Scientist: What surface does this nanobody cover on its target, an anti-sigma-factor antagonist from Actinophytocola?

The target sequence is: MTSLPELTFTWDRPANHVGRVVLAGNIVHTNADELLRVVTDLLSDDPGLRELRLDCAGLDICDSRGLSTLLMLRRHTESLGLDLRIVNRPLALDRMLERTGTSEYLITDRAMRQDREPSG

The starting binder is: QVKLEESGGGLVQAGGSLRLSCAASGRTDSIWFMGWFRQTPGKERELVAAIFLGVDYTHYADSVKGRFTISRDNAKSTVYLQMNSLKPEDTAVYYCAATDDDDFDFYWGPGTQVTVSS

The predicted pose of the binder on its target:
Amino acid sequence: MTSLPELTFTWDRPANHVGRVVLAGNIVHTNADELLRVVTDLLSDDPGLRELRLDCAGLDICDSRGLSTLLMLRRHTESLGLDLRIVNRPLALDRMLERTGTSEYLITDRAMRQDREPSG
Amino acid sequence: QVKLEESGGGLVQAGGSLRLSCAASGRTDSIWFMGWFRQTPGKERELVAAIFLGVDYTHYADSVKGRFTISRDNAKSTVYLQMNSLKPEDTAVYYCAATDDDDFDFYWGPGTQVTVSS
């Protein structure tokens, strides 16, 4: 368990190729840069990962700096060939993502994928 | 503490093009989002296009995909909206918006009118 101002999180491996951060509290300007740094270091220490999963069931508030941190994580995971999955998002986070146009970028497995190419 | 000013609006025939500019001044070093919204009378502002600073990501409303392009001149704190294949339904006041990393509220420019005649 890692504790930051207004935020705690834990790191675990629910599957061989998946690293999971379980968040509780707020992602706000007082902790967002440190959260980014800690998670980035965890990814560097574990080169076998294919997915970073952020479990947001315990997340209350994510301000604009928190959103910027999620965007930077998405860019960083993309550069490492990792999928980023943000799960159990509270409604307020989904509304913020929609208002700022960030849902498509941050939600890697888009629900609207039309789907499988026809075999040809 | 951030001031935005749009330019480039005007009257254009359907099928034509315009390029909007949004210049940011003041404390611009913490802006992480800039975008274009548009509004017709009696309706809420709708997002048209967004660019996220510090990451390589842009977003477009479905109604403008393939016709509009947002871009940034990093040296000048200026964001552009290139609008091609304009339609009468694109007629609106276009507003530049920005957020910084202190809150979720947008700073807004005064708006620029775009009118597309048939």

Colleague: It covers a mostly helical face. One side holds the target's S64, L67, L71 and M72, and the other its M96, R99 and T100, with loop residues C62, D63 and G101 alongside. Numbering runs sequentially along each chain, without an antibody scheme. All structures and binding effects here are computed, and none is measured.

Scientist: The first step pairs F104L and F106P in CDR3. The binder's F104 rests on the target's C62, D63 and M96, and F106 on its R99. Could this cost the binder some grip?

Colleague: Yes, the predicted grip loosens, and no reliable pose emerges. Losing aromatic surface or kinking the loop with proline could be responsible. The starting design stays the current lead.

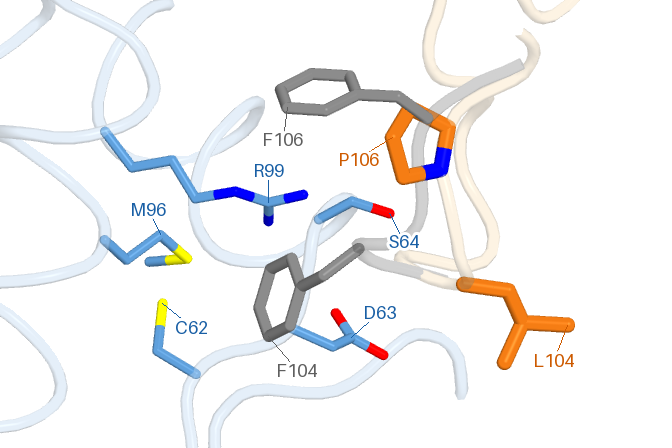
F104L and F106P laid onto the earlier pose near the target's C62, M96 and R99, with old side chains gray, new ones orange and target residues blue. Throughout, dashed lines are the polar contacts of just the one model drawn; only those that persist from model to model count as bonds in the text.

Scientist: In CDR2, F52 lies against the target's L71, T100 and T102. Does F52V weaken the interaction?

Colleague: No, the modelled interaction tightens greatly, and F52V carries forward. Valine keeps only the target's L71, and the binder's F104 loses the target's C62. Lost contacts don't explain a gain, but perhaps the ring is too bulky for the binder to settle here.

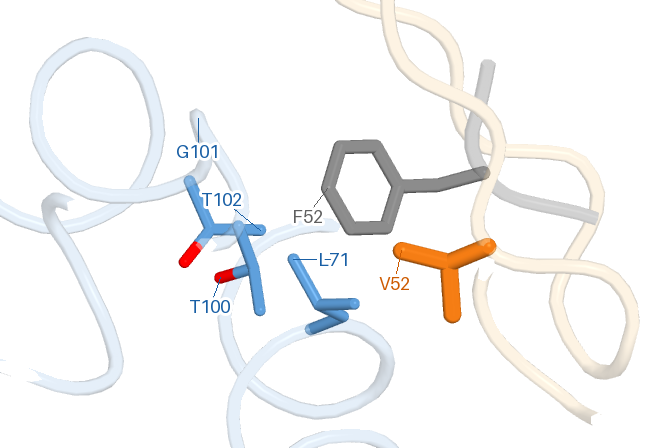
F52V beside the target's L71, T100, G101 and T102.

Scientist: D56, also in CDR2, just grazes the target's R75. Which way does D56G shift affinity?

Colleague: Downward, by prediction, so the aspartate stays. Glycine makes no lasting target contact. So faint an original contact explains little, though glycine may loosen the loop or remove an attraction to the arginine.

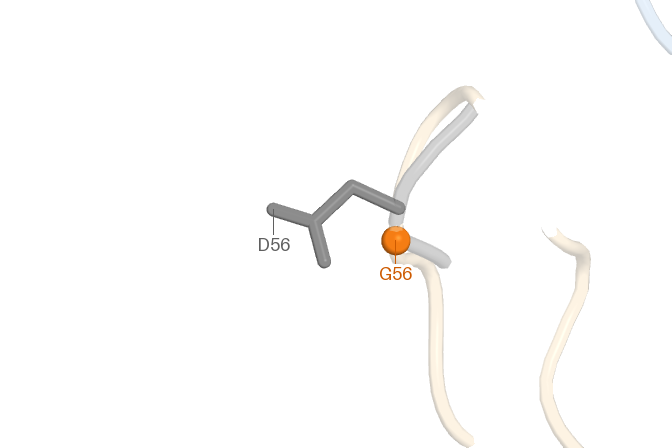
D56G, with no target residue near enough to be drawn.

Scientist: W32 in CDR1 leans on the target's S64 and L67. Could W32Y cost some grip?

Colleague: No, the computed grip tightens, and W32Y joins the current lead. Tyrosine lies against the target's S64 and R65, hydrogen bonding to R65 and making a backbone hydrogen bond with S64. Elsewhere, the binder's L47 reaches the target's T100, and V52 and L53 engage the target's S68, although V55 loses that serine and the binder's D101 loses its bond to S64. A smaller, hydroxyl-bearing ring probably suits this polar patch.

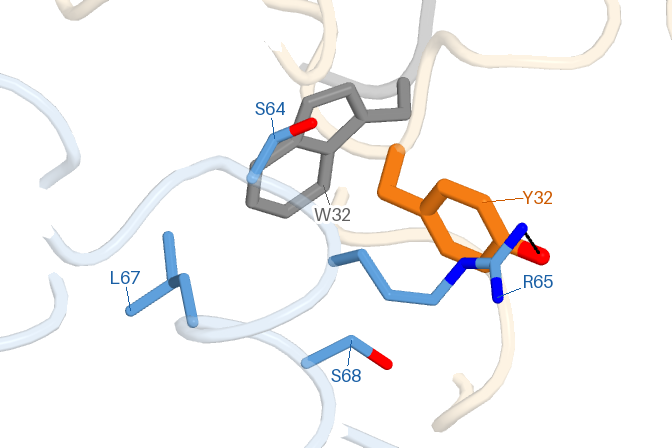
W32Y near the target's S64, R65, L67 and S68.

Scientist: Next come Y32W and F104Y together. Y32 holds the target's S64 and R65, while F104 now touches its C62, A92 and M96, with a backbone hydrogen bond to R99. Does the pair weaken the interaction?

Colleague: Yes, the predicted interaction is much weaker, and neither edit is kept. Tryptophan touches the target's S64, L67 and T100 but drops the hydrogen bonds, and the contacts gained by the binder's L47, V52 and L53 vanish. Y104 bonds to the target's C62 backbone and touches M96. Losing the network around Y32 is a plausible cause, but this step cannot separate the edits.

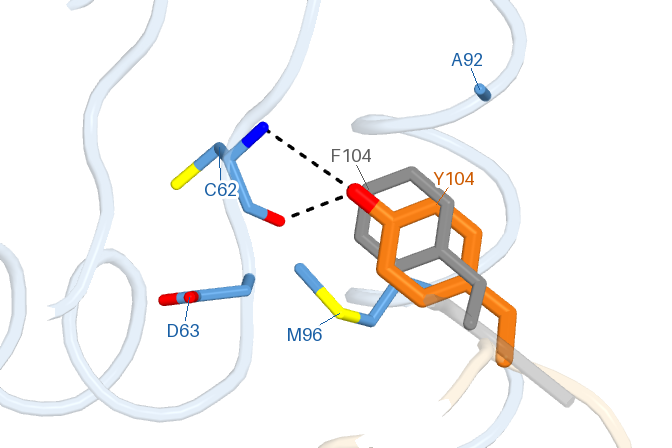
F104Y near the target's C62, D63, A92 and M96.

Scientist: S30 in CDR1 and T99 in CDR3 each brush the target's S64. Where do S30T and T99S send affinity?

Colleague: Upward, in the prediction, and both carry forward. T30 makes a backbone hydrogen bond with the target's S64, and S99 hydrogen bonds to it too. The binder's F104 trades the target's C62 for D63 and S64, while V55 regains S68 and loses a backbone bond to R75. Better anchoring of S64 may explain the gain, though neither edit can take sole credit.

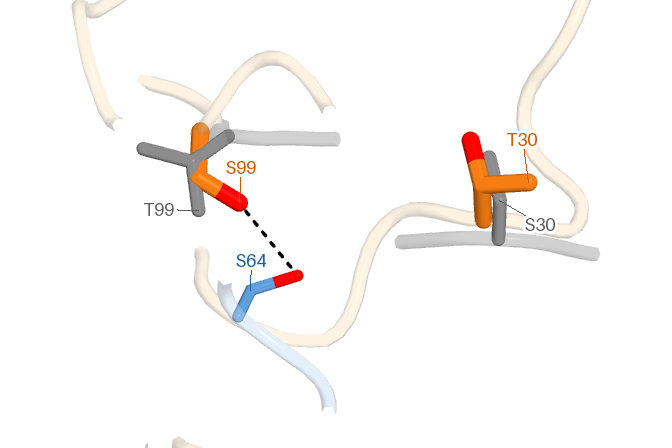
S30T and T99S around the target's S64.

Scientist: F104 now contacts the target's D63, S64, L67, M96 and T100. Could F104Y alone cost some grip?

Colleague: Yes, the modelled grip loosens sharply, so the current lead stands. Y104 gives up that packing, showing only a backbone hydrogen bond to the target's R99, and the binder's Y32 loses its bond to R65. With these neighbours, the added hydroxyl seems to displace the ring from its seat.

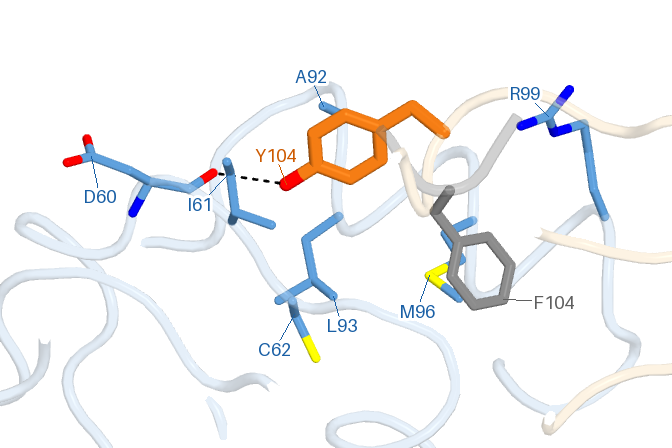
F104Y near the target's I61, C62, A92, M96 and R99.

Scientist: V55 in CDR2 sits against the target's S68, L71, M72 and R75. Does V55D weaken the interaction?

Colleague: Yes, severely by prediction, leaving no dependable pose, and valine stays. Despite the nearby arginine, a charge pressed against leucine and methionine would probably shed water with little compensation.

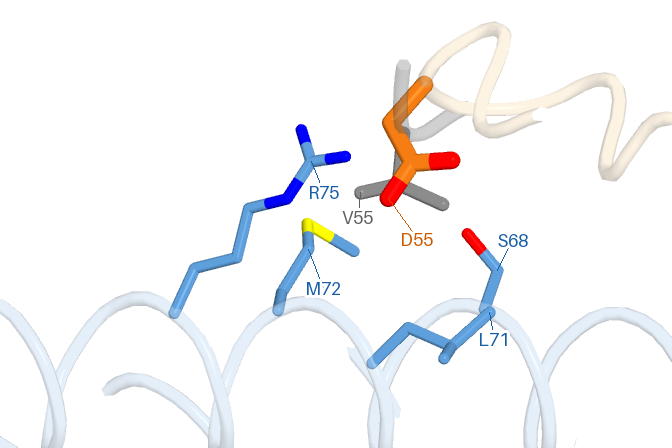
V55D laid onto the earlier pose, near the target's S68, L71, M72 and R75.

Scientist: What about S99L with F104Y? The binder's S99 hydrogen bonds to the target's S64, and F104 still touches its D63, S64, L67, M96 and T100. Which way does affinity move?

Colleague: Upward, as computed, and both edits enter the current lead. L99 packs against the target's S64 and M96. Y104 lies against its I61, C62, A92 and M96, bonding to the C62 backbone and making a backbone bond with R99. The binder's F106 also gains the target's T100. Since F104Y alone fares badly, leucine makes the difference, perhaps by filling space the ring leaves. How leucine would fare without the tyrosine is unknown.

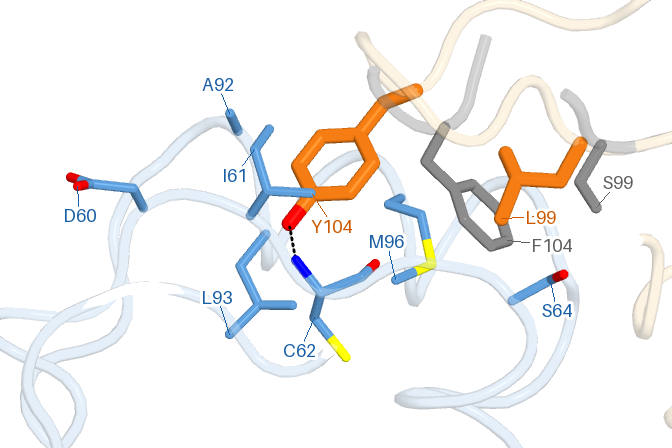
S99L and F104Y near the target's I61, C62, S64, A92 and M96.

Scientist: V55 now touches the target's L71, M72 and R75, with a backbone hydrogen bond to R75. Could V55T cost some grip?

Colleague: Yes, the predicted grip is far looser, so the edit is dropped. Threonine retains only the target's M72. It has nearly valine's shape, which suggests that swapping a methyl for a hydroxyl is costly on this greasy patch.

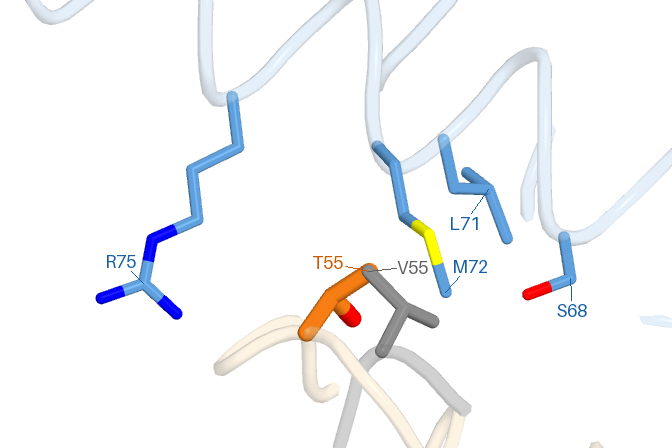
V55T beside the target's S68, L71, M72 and R75.

Scientist: F33 in CDR1 rests on the target's T100, and the binder's L99 on its S64 and M96. Do F33I and L99I together weaken the interaction?

Colleague: Yes, the modelled interaction is far weaker, with no trustworthy pose, and neither is kept. Isoleucine is hydrophobic too, but branches close to the backbone, so shape may be the trouble at either position.

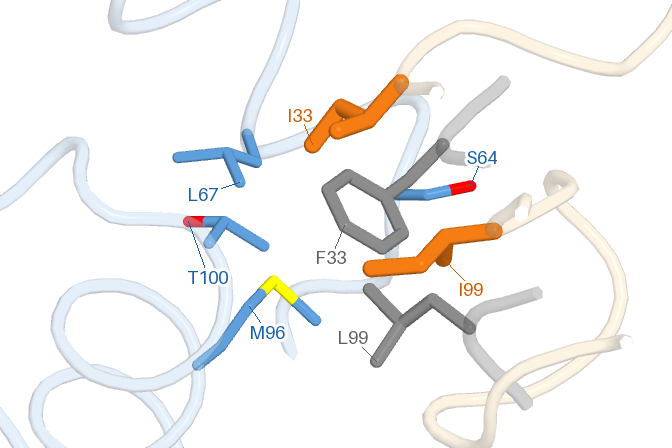
F33I and L99I near the target's S64, L67, M96 and T100.

Scientist: A50 in CDR2 only skims the target's T100. Which way does A50S shift affinity?

Colleague: Neither way; predicted affinity is about the same, and the current lead keeps alanine. Serine adds a hydrogen bond to the target's T100 backbone, which may only repay the cost of taking its hydroxyl out of water.

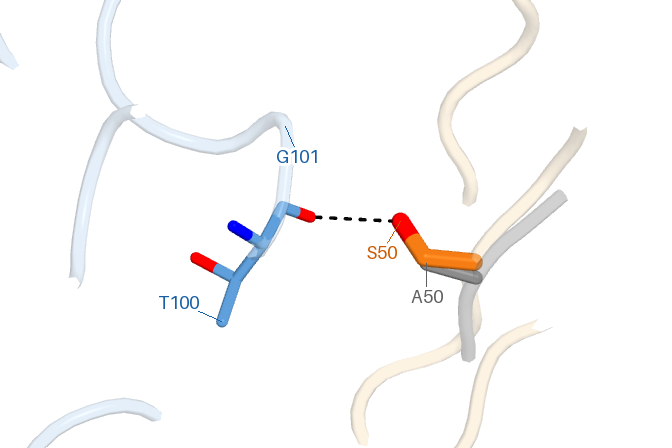
A50S beside the target's T100 and G101.

Scientist: H59 in CDR2 touches the target's G101 and bonds to its backbone, while D105 in CDR3 grazes the target's R99. Could H59T with D105E cost some grip?

Colleague: Yes, a great deal in the prediction, so both are left out. T59 and E105 reproduce the old contacts, so the local picture doesn't explain it. Further off, the binder's L53, Y57 and Y104 lose hydrogen bonds to the target's S68, G101 and C62 respectively, though Y104 gains its V28 and D63. Either edit might be unsettling the wider fit.

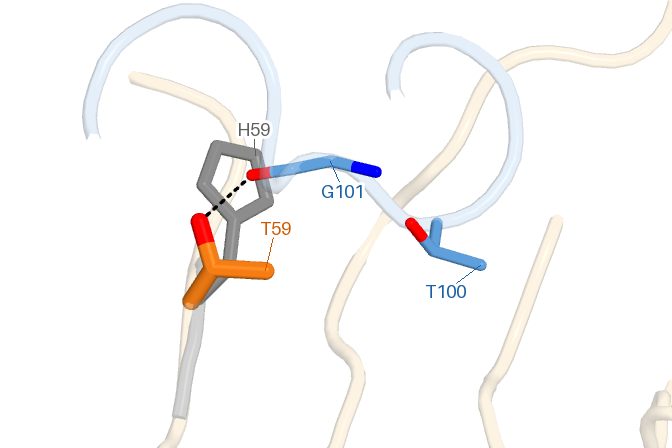
H59T beside the target's T100 and G101.

Scientist: Y32 now lies against the target's S64, R65 and S68, bonding to S64 and R65. Does Y32W by itself weaken the interaction?

Colleague: Yes, the computed interaction weakens greatly, and tyrosine stays. Tryptophan touches the target's S64, L67, M96 and T100 without those bonds. The binder's T30 loses its bond to S64, and V52 and L53 lose the target's S68. The larger ring apparently favors a more hydrophobic spot at the expense of the polar network.

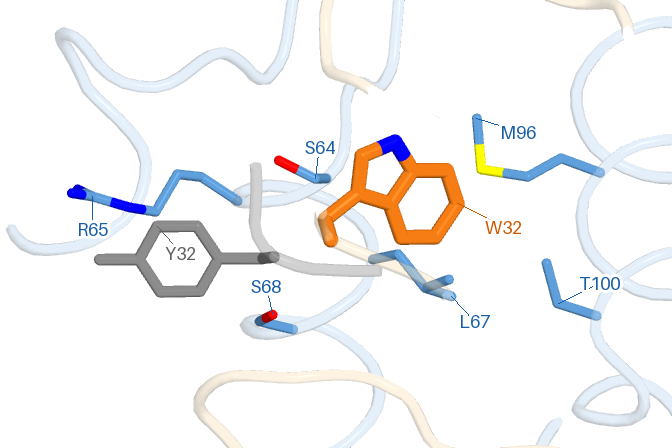
Y32W near the target's S64, R65, L67, S68, M96 and T100.

Scientist: And Y32W with V55D, where Y32 holds the target's S64, R65 and S68, and V55 its L71, M72 and R75? Where does affinity go?

Colleague: Steeply downward, by prediction, with no convincing pose, and the current lead is unchanged. Each edit also fares badly alone, so both probably contribute.

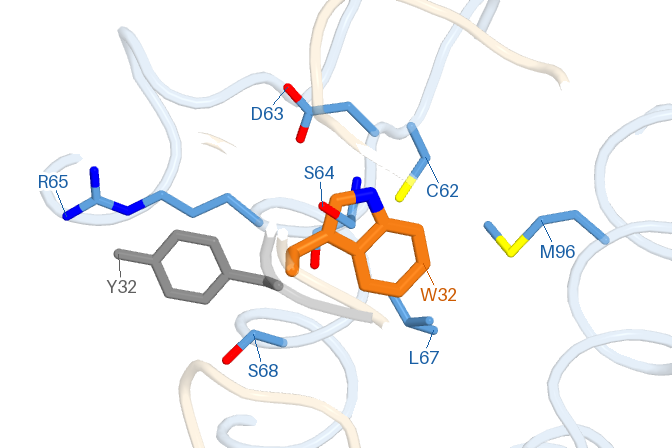
Y32W laid onto the earlier pose, near the target's S64, R65, L67 and S68.

Scientist: Could V55F cost some grip, given valine's packing against the target's L71, M72 and R75 and its backbone bond to R75?

Colleague: Yes, the modelled grip loosens greatly, and valine remains. Phenylalanine touches the same residues, but the backbone bond is gone. Taken with aspartate and threonine, this suggests the position needs to be small as well as nonpolar.

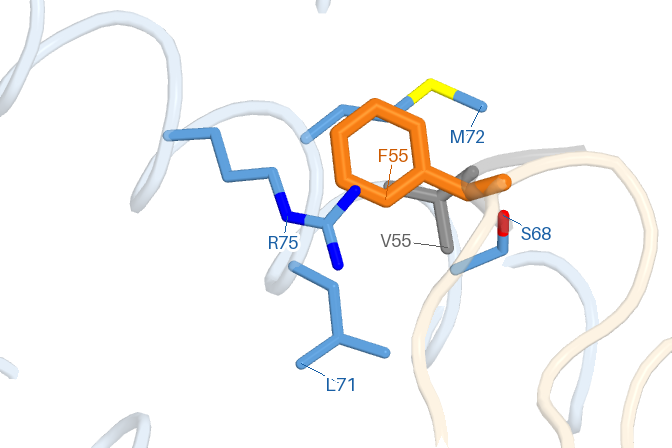
V55F against the target's S68, L71, M72 and R75.

Scientist: F33 touches the target's T100, and D56 now makes a backbone hydrogen bond with its R75. Do F33I and D56Y weaken the interaction?

Colleague: Yes, the predicted interaction is much weaker, and neither carries forward. The pose shifts, with I33 only brushing the target's L67, L71, T100 and T102, and Y56 finding no stable contact. The binder's T30 and Y32 lose their bonds to the target's S64, and V52 loses S68. Either the ring or the aspartate may help hold the binder in register.

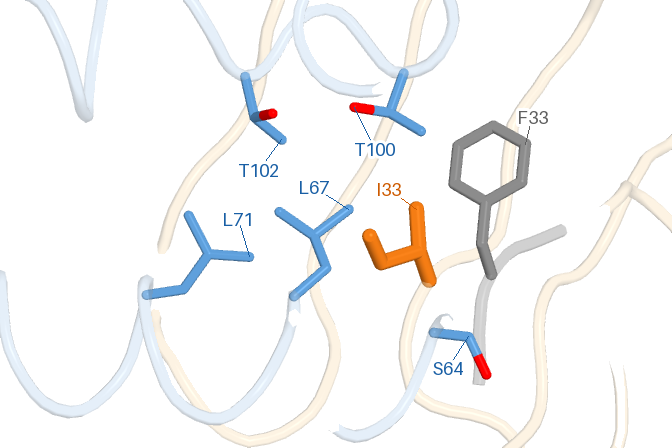
F33I near the target's S64, L67, L71, T100 and T102.

Scientist: Take F33N with H59S, where F33 rests on the target's T100 and H59 bonds to its G101 backbone. Which way does affinity shift?

Colleague: Far downward, as computed, without a credible pose, so both are discarded. Smaller polar side chains may leave this part of the target poorly covered, though the blame cannot be divided.

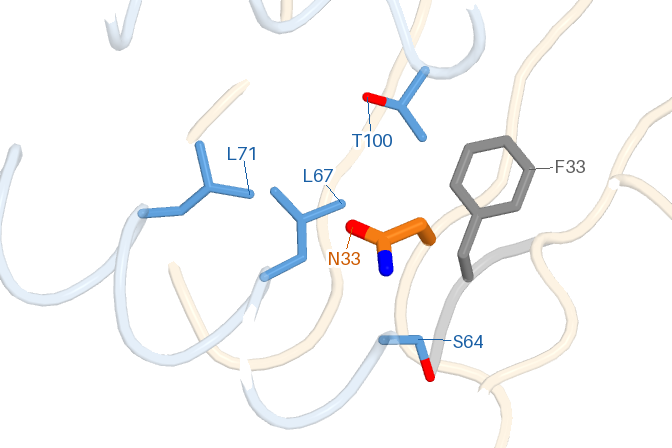
F33N near the target's S64, L67, L71 and T100.

Scientist: Which design comes out best overall?

Colleague: The one carrying S30T, W32Y, F52V, T99L and F104Y. It is predicted to bind far better than the start, with a confidently modelled interface.

Its sequence is: QVKLEESGGGLVQAGGSLRLSCAASGRTDTIYFMGWFRQTPGKERELVAAIVLGVDYTHYADSVKGRFTISRDNAKSTVYLQMNSLKPEDTAVYYCAALDDDDYDFYWGPGTQVTVSS

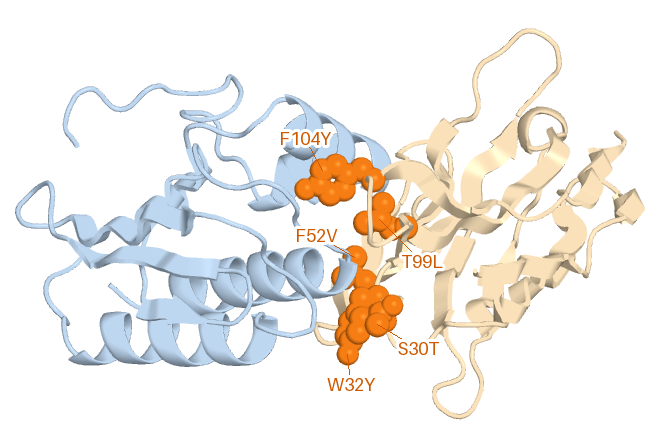
The whole final complex, with the target pale blue, the binder pale orange and side chains that differ from the start as orange spheres.

Scientist: So what does this target want from a binder?

Colleague: The predictions favor tyrosine at binder position 32, supported by T30, for the target's polar S64 and R65. Along its S68, L71, M72 and R75, they favor compact nonpolar side chains, with valine at binder positions 52 and 55 and aspartate retained at 56. Around the target's M96 and C62, they favor the binder's L99 and Y104 as a pair.

The binder's F33, Y57, H59 and F106 cover the target's R99 to T102 stretch and look worth keeping, although none is changed in isolation. The predictions argue against tryptophan at binder position 32, phenylalanine at 52, charge, polarity or bulk at 55, glycine at 56, and tyrosine at 104 without leucine at 99.